This is the DUF7736 domain-containing protein from Streptomyces, the target, and a small protein designed to bind it.

Target sequence: MTTRLFPLADVLSVTTRWTLTTNPSIAMEAVCAVLGHMTGQSVYLHQAPDIADACVPELIEQHPFLADLVLPDDRSDAVVMAWLAKAERVHGTEIEVTPINDWRYRDPIEDAADMAGVERVWVVRPDER
Starting binder sequence: MPFFIFMIARLRHKETGRLEALLREDVFDDEDEYEYFRQVVKDFAEEEGFEILSITAYSFLKN

A model of the two together, with the target as the first chain:
Amino acid sequence: MTTRLFPLADVLSVTTRWTLTTNPSIAMEAVCAVLGHMTGQSVYLHQAPDIADACVPELIEQHPFLADLVLPDDRSDAVVMAWLAKAERVHGTEIEVTPINDWRYRDPIEDAADMAGVERVWVVRPDER
Amino acid sequence: MPFFIFMIARLRHKETGRLEALLREDVFDDEDEYEYFRQVVKDFAEEEGFEILSITAYSFLKN
């Protein structure tokens, strides 16, 4: 179980559900990296919402200031980026994240079937035409 | 348009009533990817004898 440094922007993307990552073109990769570290498992895209909901309370327990970092009402790029820059000045550009001790593995196929409300789900690859 | 991260199509077999689903893992923010998946589902349903109950796209990031 190893504490790691993550960009504050990546962690805030998890807690706010807003694209704040240092590389917006792969924003979900950054989100899933934080979640994967916290859970010790590979996190599939369809698992990210429910796993994030489970991880956010733990992130706030580790860093209580995260609970106070709420996006401004004005969601324009300039306002949001200024808000992020202020958060980074106060709290630093990186924060330590520690894995959850007792994380129970979430099987991606079982999660998919549960979400769809069926016993069987078929995964379709988007670039197979 | 928000970034979607996956889509679920829910299907019912016309003859047996069996419920099944198709899930596409992908990050997208445009109509072309959504319409492509809808066409894939439509072709699958026609060929395999399913009726389409719903097609839903899901997001994580709000922007």
């Amino acid at each position: 179980m190893t504490t790691r440094l993550f960009p504050l922007a990546d962690v805030l993307s998890v807690t706010t559900r807003w694209t704040l990552t240092t590389n917006p073109s792969i924003a979900m990769e950054a989100v899933c990296a934080v979640l994967g570290h916290m859970t010790g498992q590979s996190v599939y895209l369809h698992q990210a919402p429910d796993i994030a909901d489970a991880c956010v309370p733990e992130l706030i327990e580790q860093h209580p200031f995260l609970a106070d970092l709420v996006l401004p009402d004005d969601r324009s790029d300039a306002v949001v980026m200024a808000w992020l820059a202020k958060a980074e000045r106060v709290h630093g550009t990186e924060i330590e994240v520690t894995p959850i001790n007792d994380w129970r593995y979430r099987d991606p196929i079982e999660d998919a079937a549960d979400m769809a409300g069926v016993e069987r789900v078929w995964v379709v690859r988007p670039d197979e035409r | 348009m928000p970034f979607f991260i996956f889509m679920i199509a829910r299907l019912r077999h016309k003859e047996t009533g069996r419920l099944e689903a198709l899930l596409r893992e992908d990050v997208f923010d445009d109509e072309d990817e959504y319409e492509y998946f809808r066409q894939v589902v439509k072709d699958f349903a026609e060929e395999e004898g399913f009726e389409i109950l719903s097609i839903t796209a899901y997001s994580f990031l709000k922007n």

Every structure here is a computed model, and every outcome is a predicted change in binding; none of it has been measured.

## Ile8→Leu

Position 8 lies in the binder's first strand. What happens when its isoleucine becomes leucine, an edit that keeps the side chain greasy and the same size but changes its shape?

The edit is computed to be favorable, and this mutant becomes the incumbent. Ile8 rests against the target's Met115 and Ala116, while Leu8 keeps only Ala116. Nearby, the binder's Arg10 loses its packing against Ala116 and its Glu20 gains some against the target's Arg120. These contacts do not explain the gain.

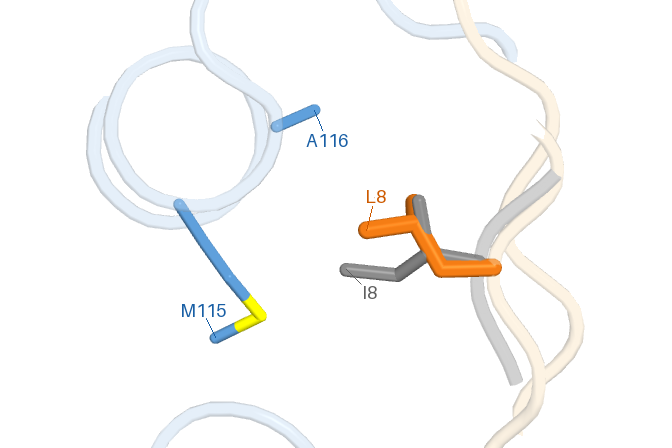
Close-up of Ile8→Leu, with the old side chain in gray, the new one in orange and the target's Met115 and Ala116 in blue. Only one of the repeated predictions is pictured each time, with dashes for its possible hydrogen bonds; the text goes by what most predictions agree on, which may be fewer bonds.

## Leu8→Thr, Arg10→Lys, Glu25→Phe and Phe60→Leu

These edits touch both of the binder's first two strands and its C-terminal loop. How does the incumbent fare when it takes all of them together?

A large predicted loss follows, and the incumbent stays. In the incumbent, Leu8 touches the target's Ala116, Arg10 hydrogen-bonds through its side chain to the backbone of Met115 and Ala116, Glu25 does the same with Leu45 and His46, and Phe60 fills a pocket that includes Met28, Val31, Ala48 and Pro49. The model cannot place the mutant reliably, so no new contacts can be read. Nor can the loss be assigned to any one edit.

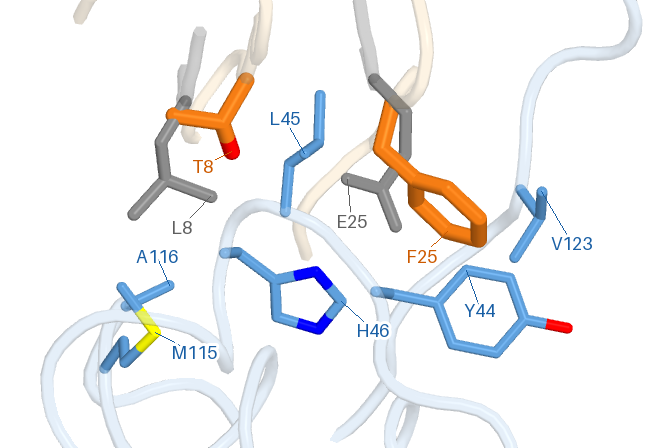
Close-up of Glu25→Phe and Leu8→Thr, with the target's Tyr44, Leu45, His46, Met115, Ala116 and Val123.

## Ala21→Asp

Ala21 sits in the binder's second strand, which runs beside a strand of the target. Can this position take a larger, negatively charged side chain?

The predicted effect is negative, and the edit is dropped. Ala21 nestles against the target's Val118 and Val121 and pairs backbone to backbone with Arg120 and Trp122. Asp21 still touches both valines and adds Ala116, but its pairing with Arg120 is gone. A likely reason is that a charged group gains little from greasy neighbors.

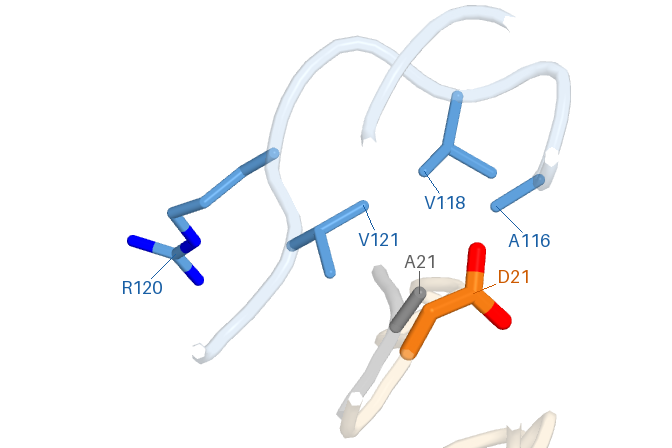
Close-up of Ala21→Asp, with the target's Ala116, Val118, Arg120 and Val121.

## Leu61→Asn

Position 61 is in the loop near the binder's C-terminus. Does a polar asparagine serve better there than a greasy leucine?

There is a predicted gain, and Asn61 is carried forward. Leu61 packs against the target's Arg17, Trp18, Thr19 and Met28. Asn61 keeps only Trp18 from that set, but its side chain hydrogen-bonds to both the backbone and the side chain of Thr19. The binder's Phe3 and Phe60 also come to rest on Thr19, while its Glu20 gives up a salt bridge with the target's Arg120. The new hydrogen bonds to a polar threonine plausibly repay the lost greasy contact.

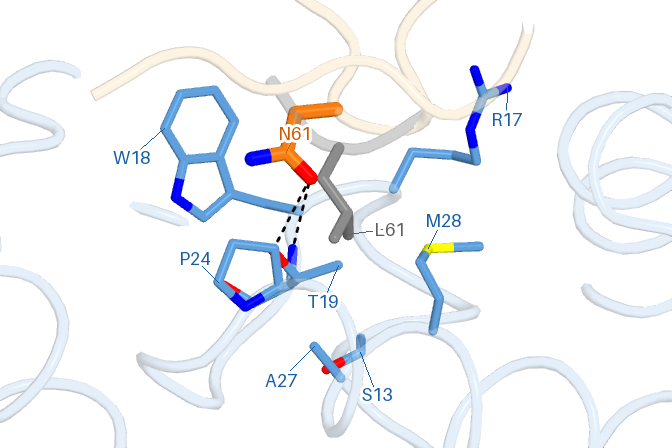
Close-up of Leu61→Asn, with the target's Ser13, Arg17, Trp18, Thr19, Pro24, Ala27 and Met28.

## Leu8→Lys, Leu19→Met, Glu25→Arg and Phe60→Ile

Suppose one strand position gains a positive charge, another swaps its negative charge for a positive one, and two greasy residues change shape. Where does that leave the binder?

It is computed to be strongly unfavorable, so the incumbent holds. Before the edits, Leu8 touches the target's Ala116, Leu19 touches Val118, Glu25 hydrogen-bonds to His46 and to the backbone of Leu45 and His46, and Phe60 fills its pocket. Once again the mutant has no dependable modelled position. Reversing the charge at Glu25 may contribute, but the edits came together and cannot be separated.

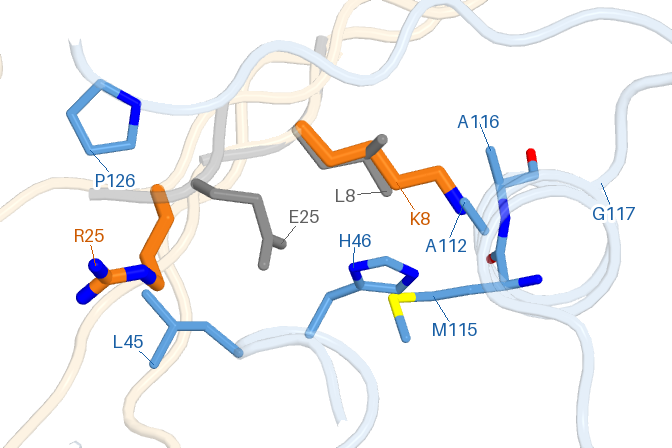
Close-up of Glu25→Arg and Leu8→Lys, laid onto the earlier design's pose, with the target's Leu45, His46, Ala112, Met115, Ala116, Gly117 and Pro126.

## Lys62→Glu

Lys62 neighbors Asn61 in the C-terminal loop. What does reversing its charge do?

Predicted binding is essentially unchanged, and the edit is not kept. Lys62 lies close to the target's Arg17, which has the same charge; Glu62 forms a salt bridge with that arginine instead. The backbone pairing with Arg17 survives the change. Glu62 also comes near the target's Asp53, so new attraction and new repulsion may roughly cancel.

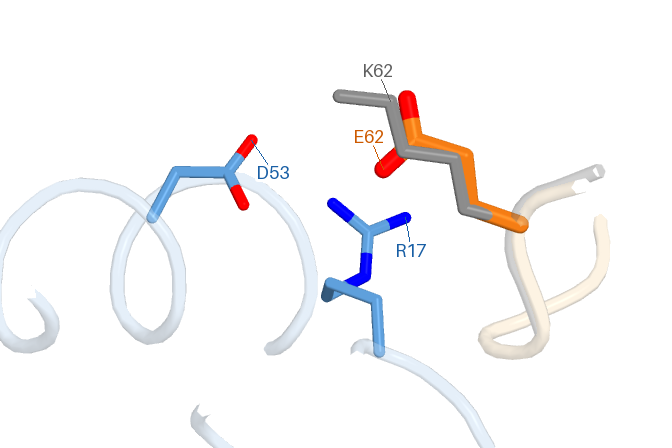
Close-up of Lys62→Glu, with the target's Arg17 and Asp53.

## Ile5→Leu

Ile5 is in the first strand, and leucine is its isomer: same atoms, different branching. Is the swap as mild as it looks?

No: a large predicted loss results, and Ile5 stays. Both side chains pack against the target's Met28, Leu45 and Pro49. Elsewhere, Leu8 picks up Met115 and Glu20 loses its touch on Arg120. The contact list does not account for so large a drop, though a difference in side-chain shape could matter in a snug site.

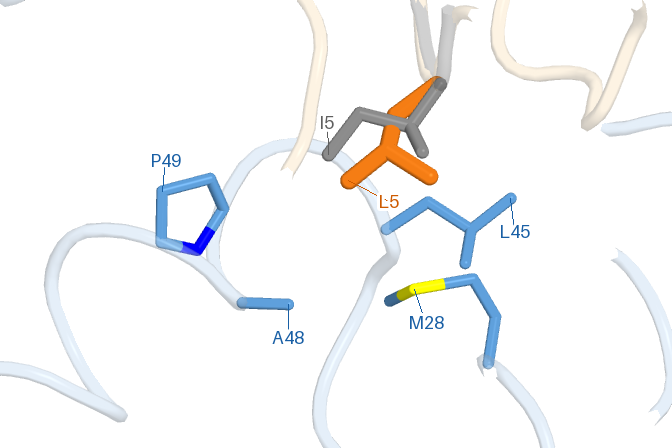
Close-up of Ile5→Leu, with the target's Met28, Leu45, Ala48 and Pro49.

## Ala9→Gly, Glu47→Lys, Thr56→Asn and Lys62→Glu

Here the charge reversal at position 62 returns with company: edits in the first strand, the helix and the third strand. Does the company matter?

The predicted effect is positive, and all of these edits enter the incumbent. Positions 9, 47 and 56 have no steady contact with the target before or after. Glu62 again forms its salt bridge with the target's Arg17, and its backbone now hydrogen-bonds to Arg75. Around it, Leu8 gains Met115 and Leu22 gains Val124, while Arg10 loses a hydrogen bond to the backbone of Met115. Since Lys62→Glu alone made no difference, the gain seems to need at least one of its partners, but which one is unresolved.

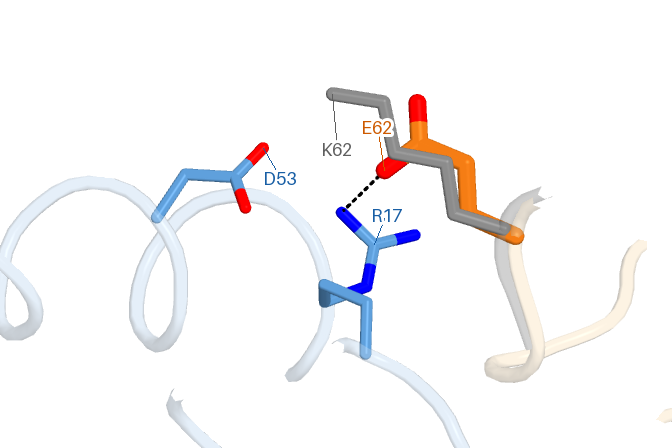
Close-up of Lys62→Glu in this mutant, with the target's Arg17 and Asp53.

## Met1→Arg, Phe3→Arg, Ile5→Met and Arg18→Ala

Two arginines arrive near the binder's N-terminus, and one leaves the second strand, while Ile5 becomes a more flexible methionine. What is the net effect?

It is a predicted loss, and the incumbent remains. Arg1 gains a salt bridge with the target's Asp77 and a side-chain hydrogen bond to the backbone of Thr19. Phe3, however, packs on Thr19, Pro24 and Met28, and Arg3 keeps only a faint touch on Pro24. Met5 retains the contacts of Ile5, and position 18 is marginal throughout. Losing the aromatic packing may outweigh the new charge pair, though the edits are not separated.

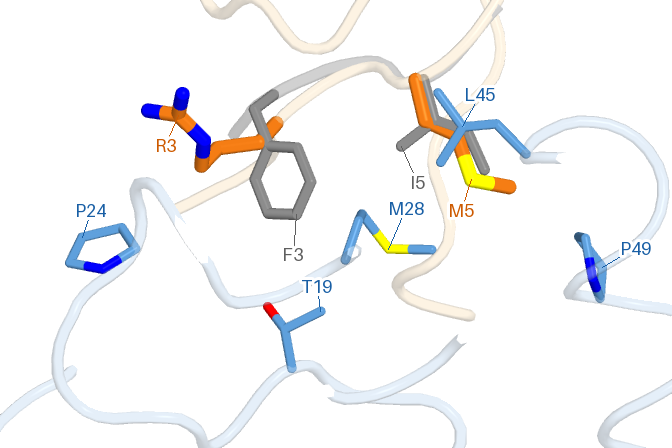
Close-up of Ile5→Met and Phe3→Arg, with the target's Thr19, Pro24, Met28, Leu45 and Pro49.

## Leu8→Ile

This edit restores the original residue at position 8, now in a changed background. Does it undo the earlier gain?

The mutant is computed to bind about as well as the incumbent, which keeps Leu8. Either side chain packs on the target's Met115 and Ala116. The two residues are equally greasy and equal in size, which fits a neutral result; the earlier advantage of leucine may depend on the background.

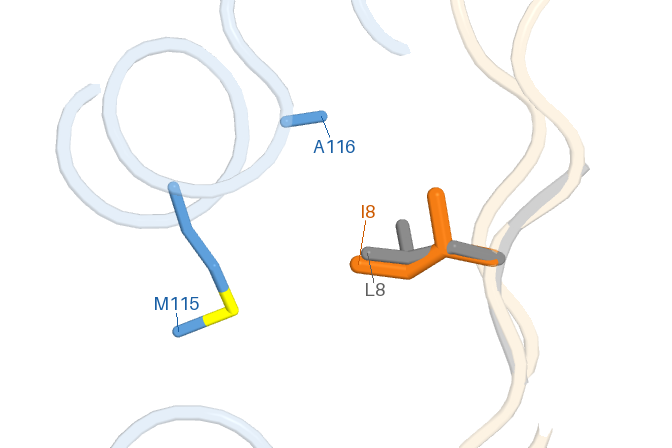
Close-up of Leu8→Ile, with the target's Met115 and Ala116.

## Leu22→Met

Leu22 is in the second strand. Will a longer, more flexible greasy side chain do the same job?

Roughly the same, by prediction, and the edit is not adopted. Leu22 packs on the target's Trp122 and Val124, whereas Met22 keeps only Val124. The contact with Trp122 therefore appears to add little here.

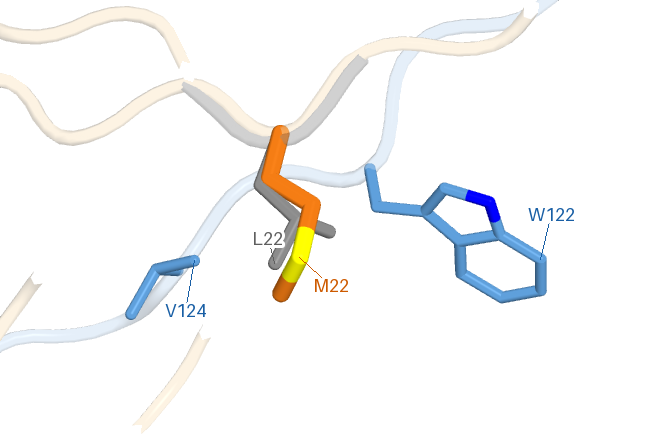
Close-up of Leu22→Met, with the target's Trp122 and Val124.

## Leu19→Lys

At the start of the second strand, can a greasy residue give way to a charged one?

It can, with no predicted change, though Leu19 stays in the incumbent. Both residues pack on the target's Val118 and pair backbone to backbone with Glu119. Lysine's long carbon chain can probably stand in for leucine against the valine.

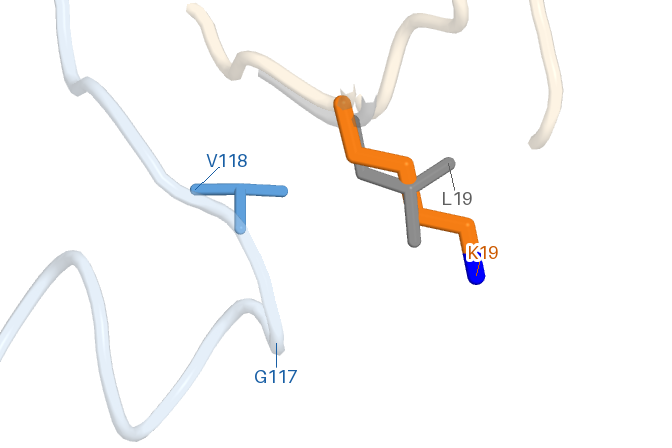
Close-up of Leu19→Lys, with the target's Gly117 and Val118.

## Asn61→Leu

The loop asparagine now reverts to the original leucine. Does its benefit still hold in the newer background?

It appears to, because the reversion brings a predicted loss and Asn61 is retained. Leu61 packs on the target's Arg17, Trp18, Ala27 and Met28, but the hydrogen bonds to Thr19 vanish. Phe3 and Phe60 lose their contact with Thr19 too. As before, polar pairing with the threonine seems worth more than extra greasy surface.

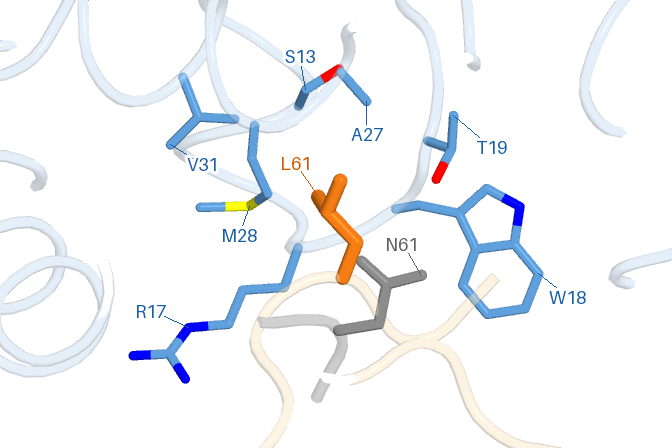
Close-up of Asn61→Leu, with the target's Ser13, Arg17, Trp18, Thr19, Ala27, Met28 and Val31.

## Phe3→Ile, Ile5→Pro, Val40→Ile and Phe60→Trp

All of these replacements are largely greasy, but they include a proline in the first strand and a bulkier aromatic ring in the C-terminal loop. Can the interface absorb them?

A large loss is predicted, and none is kept. Ile3 and Ile40 hold the contacts of the residues they replace. Pro5 loses the target's Pro49. Trp60 stays in the pocket, adds Trp18 and gains a side-chain hydrogen bond to the backbone of Ser13, but its own backbone no longer bonds to Arg17. Proline generally suits strands poorly, which may contribute; the mutant cannot isolate it.

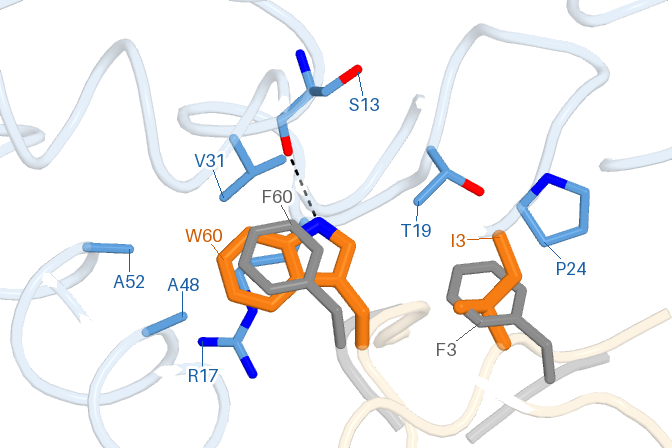
Close-up of Phe60→Trp and Phe3→Ile, with the target's Ser13, Arg17, Thr19, Pro24, Val31, Ala48 and Ala52.

## Phe6→Met, Leu8→Phe, Arg10→Lys and Asn63→Arg

The aromatic ring moves, in effect, from position 6 to position 8, while lysine replaces arginine at 10 and a new charge appears at the C-terminus. Is that an even trade?

The combination is computed to be unfavorable, and the incumbent survives. Met6 still packs on the target's His46 and Met115, Phe8 adds Ala112 to Met115 and Ala116, and Lys10 keeps its hydrogen bond to the backbone of Ala116. Position 63 is peripheral in both versions. Contacts are largely preserved, so they do not explain the loss.

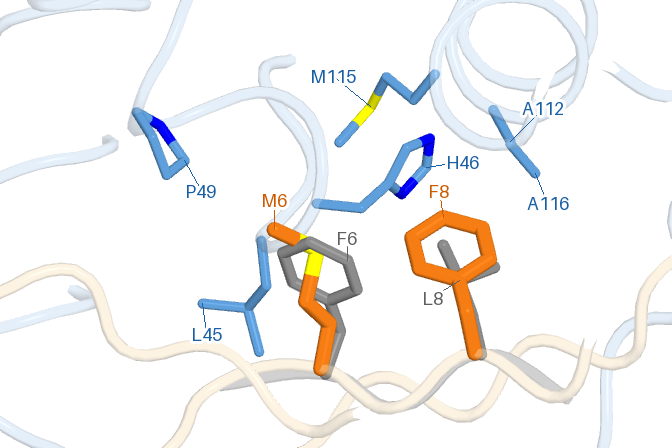
Close-up of Phe6→Met and Leu8→Phe, with the target's Leu45, His46, Pro49, Ala112, Met115 and Ala116.

## Arg24→Glu

Arg24 is in the second strand. Does the sign of its charge matter?

Apparently not: predicted binding holds level, and Arg24 remains. Both side chains pack on the target's Val124, an uncharged neighbor, which may be why either charge is tolerated.

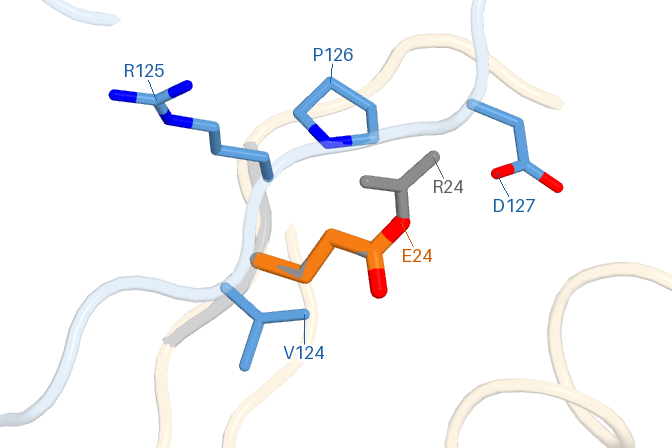
Close-up of Arg24→Glu, with the target's Val124, Arg125, Pro126 and Asp127.

## The final design

The last incumbent is the best design overall, with a large predicted gain over the start. It carries Ile8→Leu, Ala9→Gly, Glu47→Lys, Thr56→Asn, Leu61→Asn and Lys62→Glu.

Final binder sequence: MPFFIFMLGRLRHKETGRLEALLREDVFDDEDEYEYFRQVVKDFAEKEGFEILSINAYSFNEN

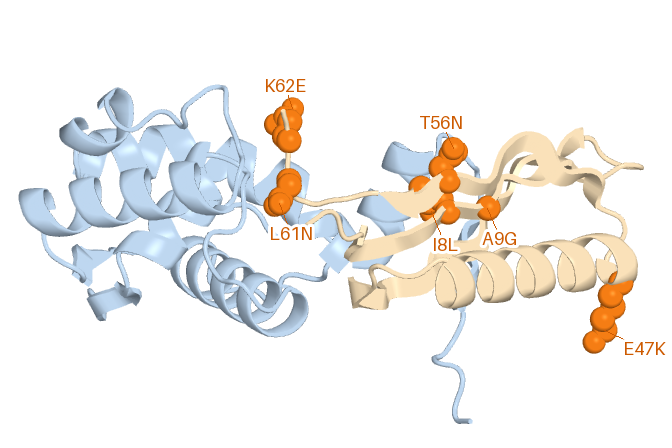
The whole final complex, with the target in pale blue, the binder in pale orange and the side chains that differ from the start as orange spheres.

## What this target wants from a binder

The predictions favor a greasy first strand facing the target's Met28, Leu45, Pro49, Met115 and Ala116. Position 5 is the most exacting: isoleucine is best so far, leucine alone costs a lot, and methionine and proline appear only in losing combinations. Position 8 accepts leucine or isoleucine. Aromatic residues at 3, 6 and 60 provide broad packing, but they were changed only alongside other edits, so their individual worth is uncertain.

In the second strand, position 21 favors small alanine over aspartate. Positions 19, 22 and 24 are forgiving of the edits tried. Glu25 is well matched to His46 and the nearby backbone, although its replacements were never tested alone.

In the C-terminal loop, position 61 favors asparagine, which can hydrogen-bond to Thr19; leucine is the weaker choice in both backgrounds tried. Position 62 tolerates either charge, with glutamate part of a winning combination. The clearest things to avoid are leucine at 5 or 61 and a negative charge at 21.